# Fitting a nanobody to a RelE/ParE family toxin

A surface that mixes charged and nonpolar side chains poses a chemical problem. Covering nonpolar groups releases ordered water, but covering a charge is costly unless the binder supplies a partner for it. The site here, formed by helices and an N-terminal strand, has both kinds. It belongs to a RelE/ParE family toxin from a type II toxin-antitoxin system of Devosia sp.

Target sequence: MRLKLSPAAKEDIYKTHEFGALAFGTRQADLYVDHLMDTLARVEQFPEAARERDEVAPPIRLWPYASHSICYRIEGDIVWVVRILHHSMDWRTEV

Starting nanobody (VHH): DVQLVESGGGLVQPGGSLRLSCAASESIADLLSLAWYRQGPGEQRELVAVIWSFGPPRYADSVKGRFTISRDNAKNMVYLLMSNLRPEDTAVYYCNRLFGGPWGQGTQVTVSS

Backbone model:
């Protein structure tokens, strides 16, 4: 399978780095995003490890990473990352 | 499912340079990650560099400033340019996706002391 990120998910990563850099410094923001990218690589390799959540339609999968969730769907042979949302957000309204 | 074949290894003097190549059997343009690993004598395989489909590459601390990972999507190639080589860089080098499937045969790099 091949993982693809929506434009919104890419923007979520950039905003996460920007917020982290302002709040904790560039070094911490770089580390946080490095580990986020590693987690995306794990989702690409094992996309069915997270269960489907049917609180929304179509169902979505949530893979936890630190203070965020990677919100994605499997569409054919593509792992489609819809959003990467901070846990304080209501993912049901954002996906 | 992507088949990756390493090449370009050889014998080089300390301080020398070498460019490794990784040829892919299919398009790499949409792969999230491609990486170089190495395994020295009696050591565990370690990550050397990662190139992502977007954003900057990442390097192991031991190679920062000396090694450069790059990709050519049109040729389905990933490269590792190694400069200022040291005897400690002697290893079999492998390319793979992060957390990817089976390993290739690798390519031997030997830095003569």
């Amino acid at each position: 399978m091949r993982l693809k990120l929506s434009p919104a998910a890419k923007e979520d990563i950039y905003k996460t780095h920007e917020f982290g850099a302002l709040a904790f410094g560039t070094r911490q923001a770089d580390l946080y995003v490095d580990h986020l990218m590693d987690t995306l690589a794990r989702v690409e390799q094992f996309p069915e490890a997270a269960r489907e959540r049917d609180e929304v339609a179509p169902p979505i999968r949530l893979w936890p990473y630190a203070s965020h969730s990677i919100c994605y769907r499997i569409e054919g042979d593509i792992v489609w990352v819809v959003r990467i949302l901070h846990h304080s957000m209501d993912w049901r309204t954002e996906v | 499912d992507v088949q990756l074949v390493e090449s370009g290894g050889g014998l080089v003097q300390p301080g020398g340079s070498l460019r490794l190549s990784c040829a892919a059997s299919e398009s790499i343009a949409d792969l999230l990650s491609l990486a170089w690993y190495r395994q020295g004598p009696g050591e565990q395989r370690e990550l050397v560099a990662v190139i992502w489909s977007f954003g900057p590459p990442r390097y192991a601390d031991s190679v920062k400033g000396r090694f450069t990972i790059s990709r050519d999507n049109a040729k389905n190639m990933v490269y590792l340019l190694m400069s200022n080589l040291r005897p400690e860089d002697t290893a079999v080098y492998y390319c793979n996706r992060l957390f990817g499937g089976p390993w290739g045969q690798g390519t031997q790099v030997t830095v003569s002391s």

Residues are numbered sequentially along each chain, not by an antibody scheme. Every structure and outcome here is a model's prediction rather than a laboratory measurement. Each mutant changes one binder residue in the incumbent, the best design so far, and is compared with it.

## 1. Asp30 to Tyr

Asp30, in CDR1, rests against the target's Lys4 and forms a salt bridge with it. With Tyr here, predicted affinity decreases sharply. The model cannot place the mutant reliably, so lost charge and added bulk both remain possible causes. The starting design stays the incumbent.

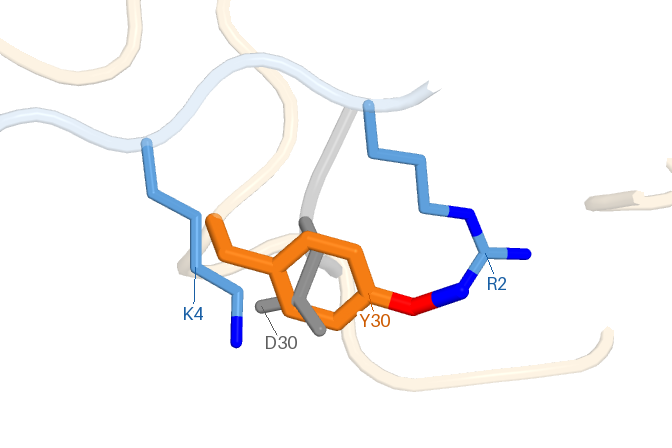
Asp30 to Tyr near Arg2 and Lys4, with the old side chain gray, the new one orange and target residues blue. The close-ups each come from a single predicted structure, whose polar contacts are dashed; the text follows the consensus of the predictions, so the two can differ.

## 2. Gly100 to Ala

Gly100, in CDR3, only grazes the target's Gln45. The Ala mutant is predicted to bind better and becomes the incumbent. Its contact with Gln45 is just as faint, so the contacts do not explain the gain. Ala may restrain the loop, since it allows fewer backbone conformations than Gly.

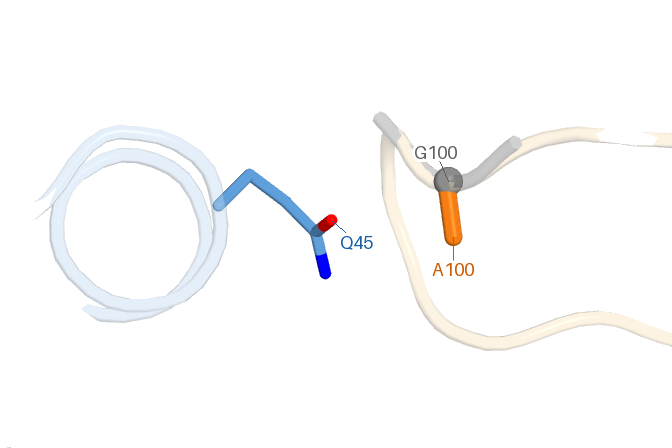
Gly100 to Ala beside the target's Gln45.

## 3. Gly101 to Thr

The next CDR3 residue, Gly101, has no lasting contact with the target. Thr leaves predicted affinity about the same and is not kept. It also stays clear of the target, which probably accounts for the tolerance. Elsewhere, binder Asp30 stops leaning against target Lys4 at no evident cost.

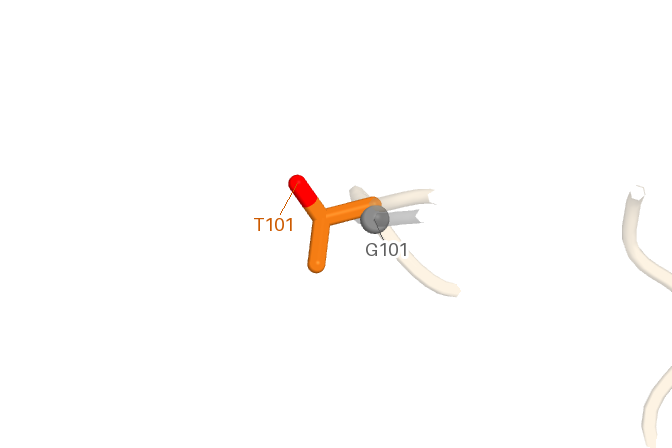
Gly101 to Thr, with no target residue close enough to draw.

## 4. Leu98 to Thr

Leu98, in CDR3, lies against the target's Asp38 and Ala41. The Thr mutant is far less likely to bind, by the model, and is discarded. No dependable complex emerges. Thr is short and branches close to the backbone, so it may fail to reach the helix that Leu covers.

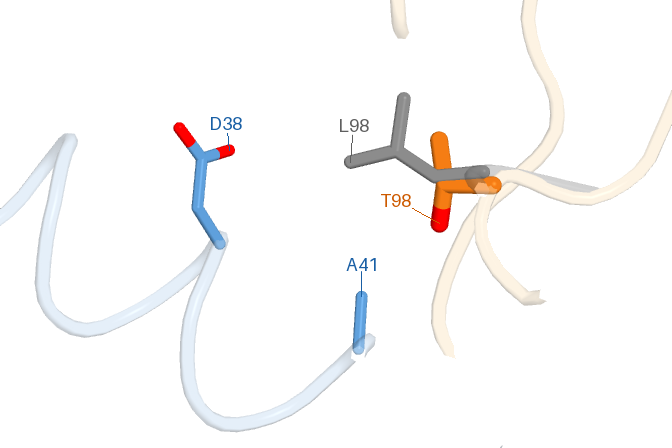
Leu98 to Thr, laid onto the incumbent's pose, with target Asp38 and Ala41.

## 5. Phe99 to Leu

The ring of Phe99, in CDR3, spans the target's Asp38, Ala41 and Arg42. Leu underperforms in silico, so Phe stays. The smaller side chain reaches Ala41 and Arg42 but misses Asp38. Hydrogen bonds also disappear between binder Ser27 and target Arg2, and between binder Arg58 and target Asp34. A broad ring probably seats the binder better on this helix.

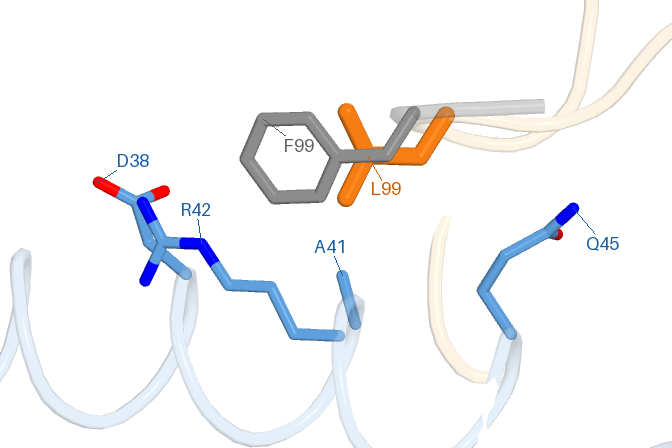
Phe99 to Leu among target Asp38, Ala41, Arg42 and Gln45.

## 6. Trp52 to Gly

Trp52, in CDR2, presses against the target's Met37. The Gly mutant is predicted to bind much worse and is dropped. Its placement is too uncertain for contacts to be read. Removing the whole side chain plausibly leaves a gap over the nonpolar methionine and loosens the loop.

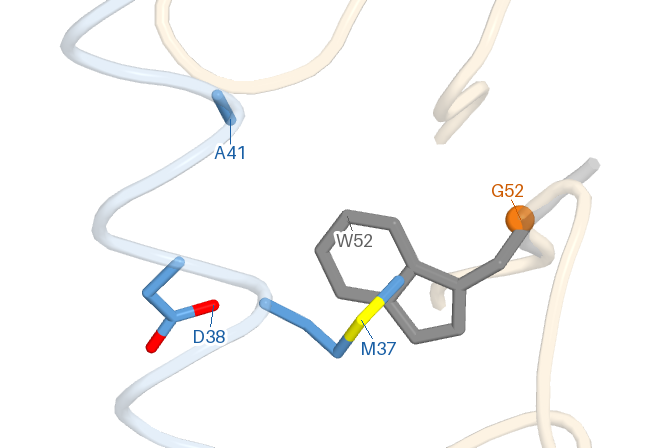
Trp52 to Gly, laid onto the incumbent's pose, with target Met37, Asp38 and Ala41.

## 7. Ser27 to Glu

Ser27, in CDR1, makes a backbone hydrogen bond to the target's Arg2. Glu performs about equally in silico, and the incumbent stands. The bond survives, as a main-chain interaction can when the side chain changes. Binder Asp30 gains a salt bridge with Arg2, without apparent benefit.

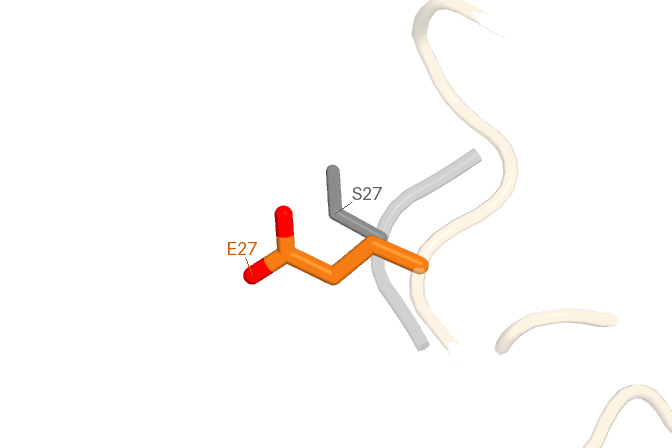
Ser27 to Glu, with no target residue near enough to show.

## 8. Arg97 to Tyr

Arg97, in CDR3, forms a salt bridge with the target's Glu44 and a hydrogen bond to the backbone of its Met1. Predicted affinity decreases greatly with Tyr, which is rejected. The model finds no convincing arrangement of the pair. Tyr can donate a hydrogen bond, but it cannot balance the charge of Glu44, a likely source of the loss.

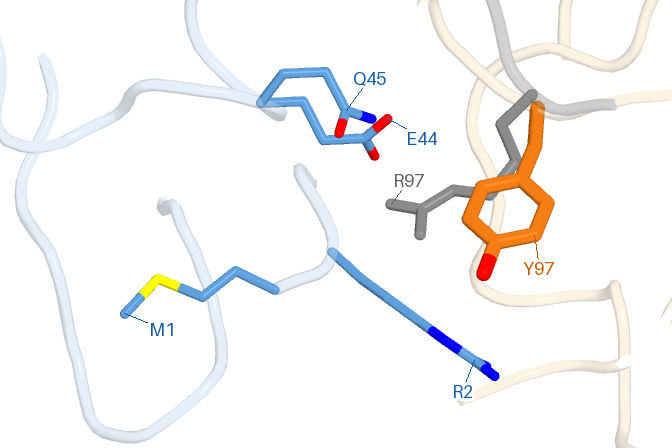
Arg97 to Tyr, laid onto the incumbent's pose, with target Met1, Arg2, Glu44 and Gln45.

## 9. Ala100 to Met

Ala100, from mutant 2, just brushes the target's Gln45. The Met mutant is about as likely to bind, by the model, so Ala remains. Met settles against Gln45, and binder Phe99 gains a backbone hydrogen bond to that residue, while binder Ser27 loses its bond to target Arg2. These changes may cancel, or contact at this edge may be worth little.

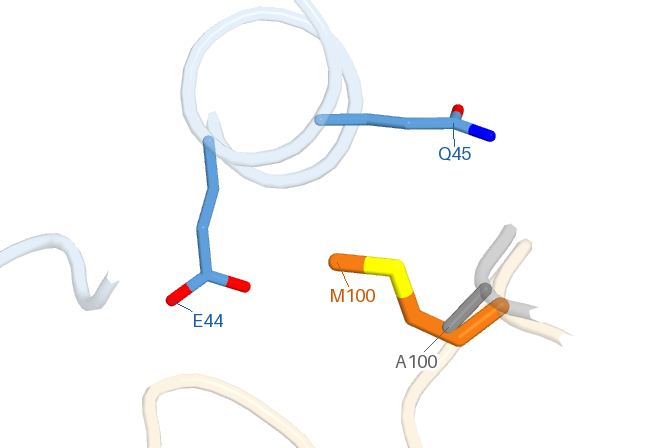
Ala100 to Met near target Glu44 and Gln45.

## 10. Trp52 to Leu

Here Leu replaces the CDR2 indole that covers the target's Met37. This mutant underperforms badly in silico, and Trp is retained. No trustworthy binding geometry results. Leu is nonpolar too, so hydrophobicity alone seems insufficient at this position.

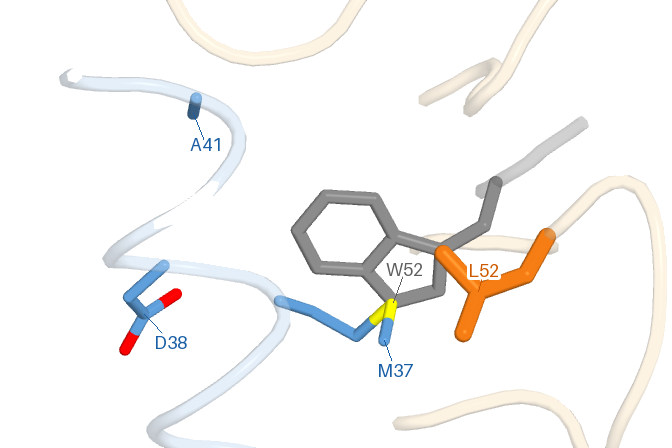
Trp52 to Leu with target Met37, Asp38 and Ala41.

## 11. Trp52 to Met

Trp52, lying against the target's Met37, now gives way to a flexible, sulfur-containing chain. The mutant is predicted to bind far worse and is set aside. Met52 does touch Met37, and binder Glu26 gains packing against target Arg2. However, binder Asp30 loses its packing against target Lys4, and binder Arg58 loses its hydrogen bond to the target's Asp34 backbone. Taken with Gly and Leu, this suggests that the large, rigid indole supplies a shape that smaller residues cannot.

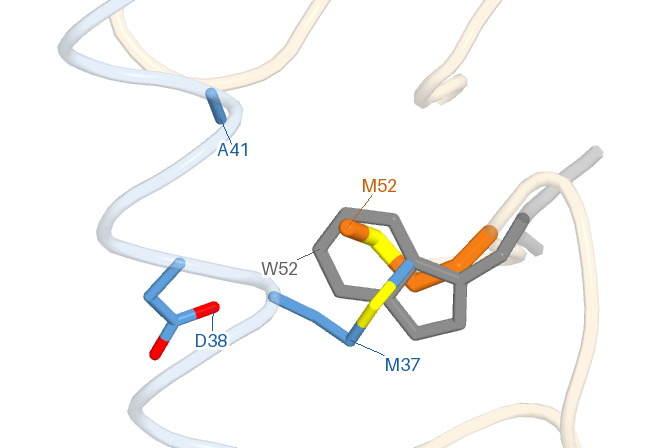
Trp52 to Met with target Met37, Asp38 and Ala41.

## 12. Arg97 to Asn

Asn replaces the CDR3 arginine that links the target's Glu44 and Met1. By the model, binding becomes much less likely, so Arg97 stays. The mutant's position on the target is unresolved. Both Asn and Tyr are neutral hydrogen-bond donors, which suggests that this spot needs positive charge, perhaps with arginine's reach.

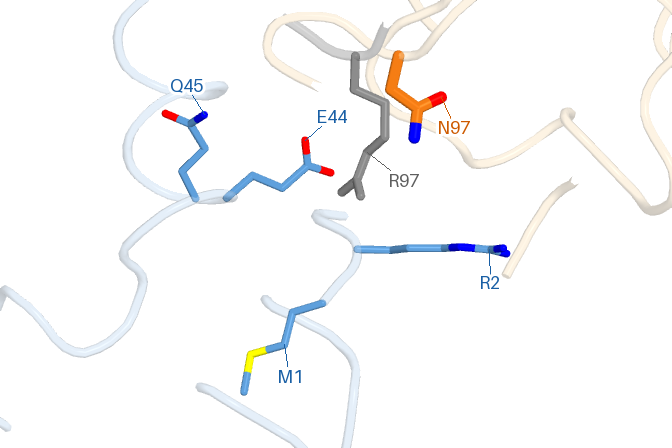
Arg97 to Asn near target Met1, Arg2, Glu44 and Gln45.

## 13. Leu98 to Arg

Leu98 sits over the target's acidic Asp38 and small, nonpolar Ala41. With Arg, predicted affinity increases, and this mutant takes over as incumbent. Arg98 keeps the Ala41 contact and forms a salt bridge with Asp38. Its hydrocarbon stem probably stands in for Leu while its tip pairs with the acid, and Thr can do neither well. The gain comes even though binder Arg97 now lies near the like-charged target Arg2, and binder Ser27 loses its bond to that residue.

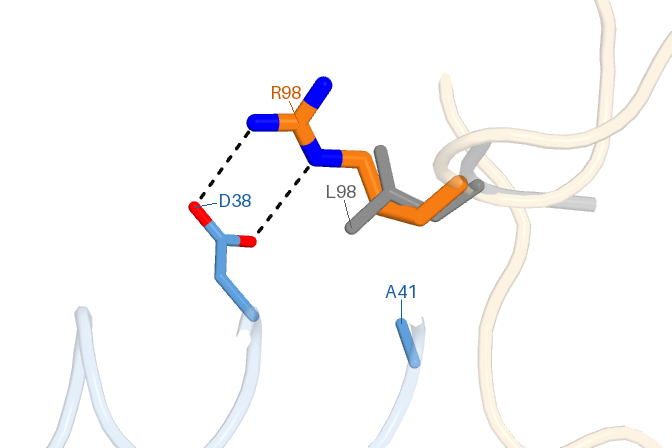
Leu98 to Arg facing target Asp38 and Ala41.

## 14. Ser27 to Tyr

In the new incumbent, Ser27 makes only glancing contact with the target's Arg2. Predicted affinity is essentially unchanged with Tyr, which is not adopted. The ring finds no consistent partner on the target. As with Glu, the side chain here appears to matter little.

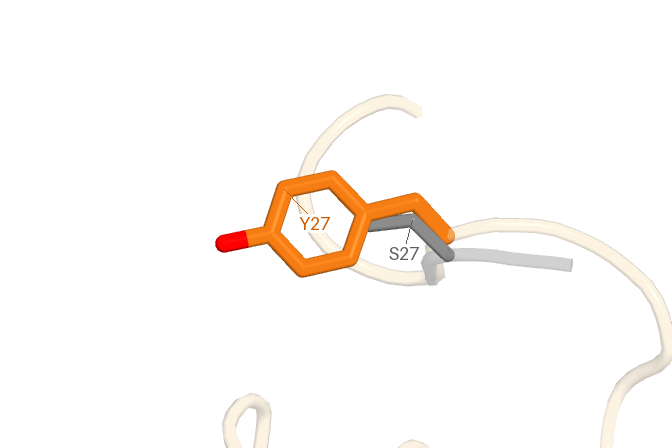
Ser27 to Tyr, with no target residue within drawing range.

## 15. Gly55 to Tyr

Gly55, in CDR2, makes no persistent contact with the target. The Tyr mutant outperforms the incumbent in silico and replaces it. The ring nestles against target Ile13, Tyr14, Val33 and Met37, and neighboring binder Phe54 gains a backbone hydrogen bond to Tyr14. The likely benefit is burial of a largely nonpolar patch that Gly leaves open.

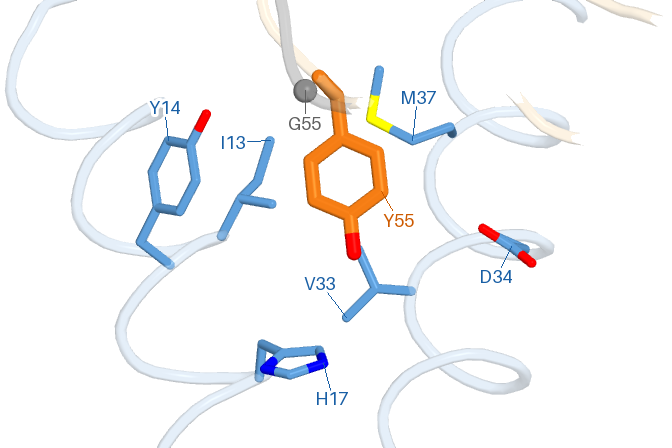
Gly55 to Tyr among target Ile13, Tyr14, His17, Val33, Asp34 and Met37.

## 16. Arg58 to Tyr

Arg58, in CDR2, lies along the target's Asp34, hydrogen-bonds to its backbone and forms a salt bridge with target Asp38. The Tyr mutant is predicted to bind about as well and is not carried forward. Tyr merely skims Asp34, and binder Arg98 loses contact with target Ala41. The contacts do not explain why so much can go at no clear cost, though Arg98 may already satisfy Asp38.

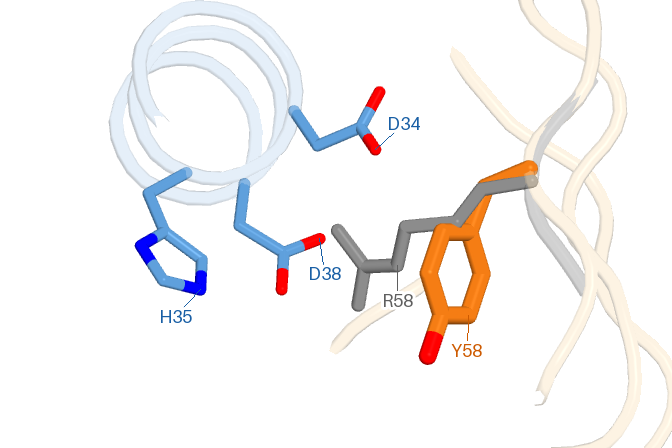
Arg58 to Tyr near target Asp34, His35 and Asp38.

## 17. Leu32 to Ser

Leu32, in CDR1, fits against the target's Leu3, Leu40 and Ala41. Ser makes binding less likely, by the model, so Leu is kept. Ser32 still touches Leu3 and hydrogen-bonds to target Glu44, but gives up Leu40 and Ala41. Binder Phe54 picks up target Leu3 and Leu40 while losing its bond to Tyr14, and binder Arg58 gains a salt bridge with target Asp34. The new contacts apparently cannot repay the lost nonpolar filling.

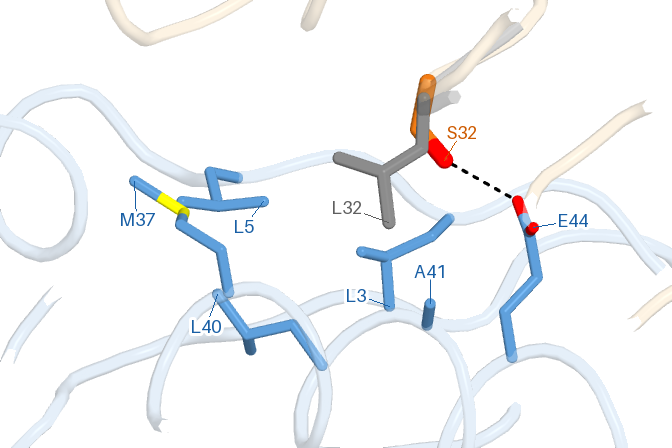
Leu32 to Ser among target Leu3, Leu5, Met37, Leu40, Ala41 and Glu44.

## 18. Arg98 to Tyr

Arg98 pairs with the target's Asp38 and leans on its Ala41. Predicted affinity decreases with Tyr, and the incumbent holds. Tyr touches both residues, but offers Asp38 a neutral hydrogen bond in place of a salt bridge. Binder Tyr55 also loses target Ile13 and Tyr14. Together with the Leu and Thr results, this suggests that position 98 benefits from both reach and positive charge.

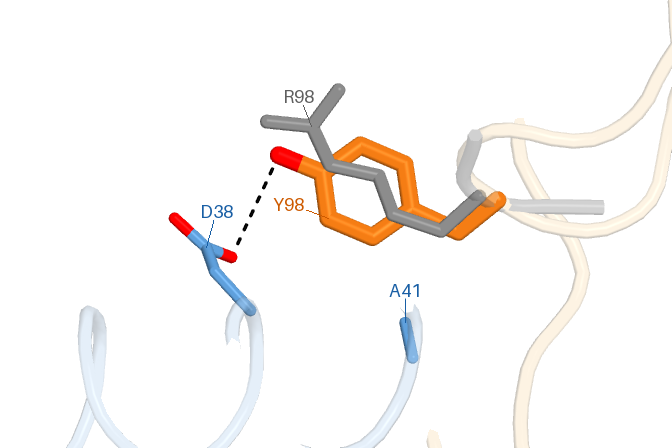
Arg98 to Tyr facing target Asp38 and Ala41.

## What this target wants from a binder

The best design carries Gly100 to Ala, Leu98 to Arg and Gly55 to Tyr. It is predicted to bind far better than the starting nanobody, with a confidently modelled interface.

Final sequence: DVQLVESGGGLVQPGGSLRLSCAASESIADLLSLAWYRQGPGEQRELVAVIWSFYPPRYADSVKGRFTISRDNAKNMVYLLMSNLRPEDTAVYYCNRRFAGPWGQGTQVTVSS

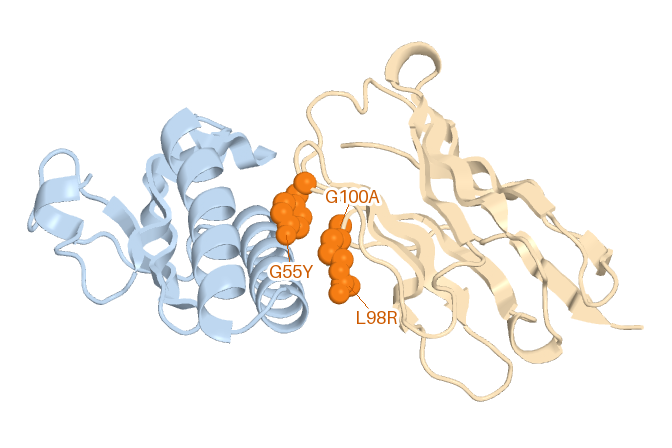
The whole final complex, with the target pale blue, the binder pale orange and the side chains that differ from the start as orange spheres.

The predictions favor large nonpolar side chains over the target's hydrophobic surface. Binder Trp52 covers Met37 and Ala41, Tyr55 fills the patch by Ile13, Tyr14 and Val33, and Leu32 meets Leu3 and Leu40. Phe99 lays a ring along the helix by Arg42. Binder Phe54 also contacts the hydrophobic surface, while Glu26 and Leu31 meet target Arg2, but these binder positions are untested.

Facing the target's acids, the model favors long, positive side chains: Arg97 for Glu44 and Arg98 for Asp38. It prefers Ala to Gly at binder position 100, with no further gain from Met, and tolerates the replacements tried at 27, 58 and 101.

The predictions argue against shrinking binder residues 32, 52 or 99, and against neutral replacements for the arginines at 97 and 98. They also disfavor Tyr at 30, although Asp30 is not among the final design's steady contacts. A new hydrogen bond is not enough to improve predicted affinity when it comes at the expense of nonpolar fit or a well-placed charge.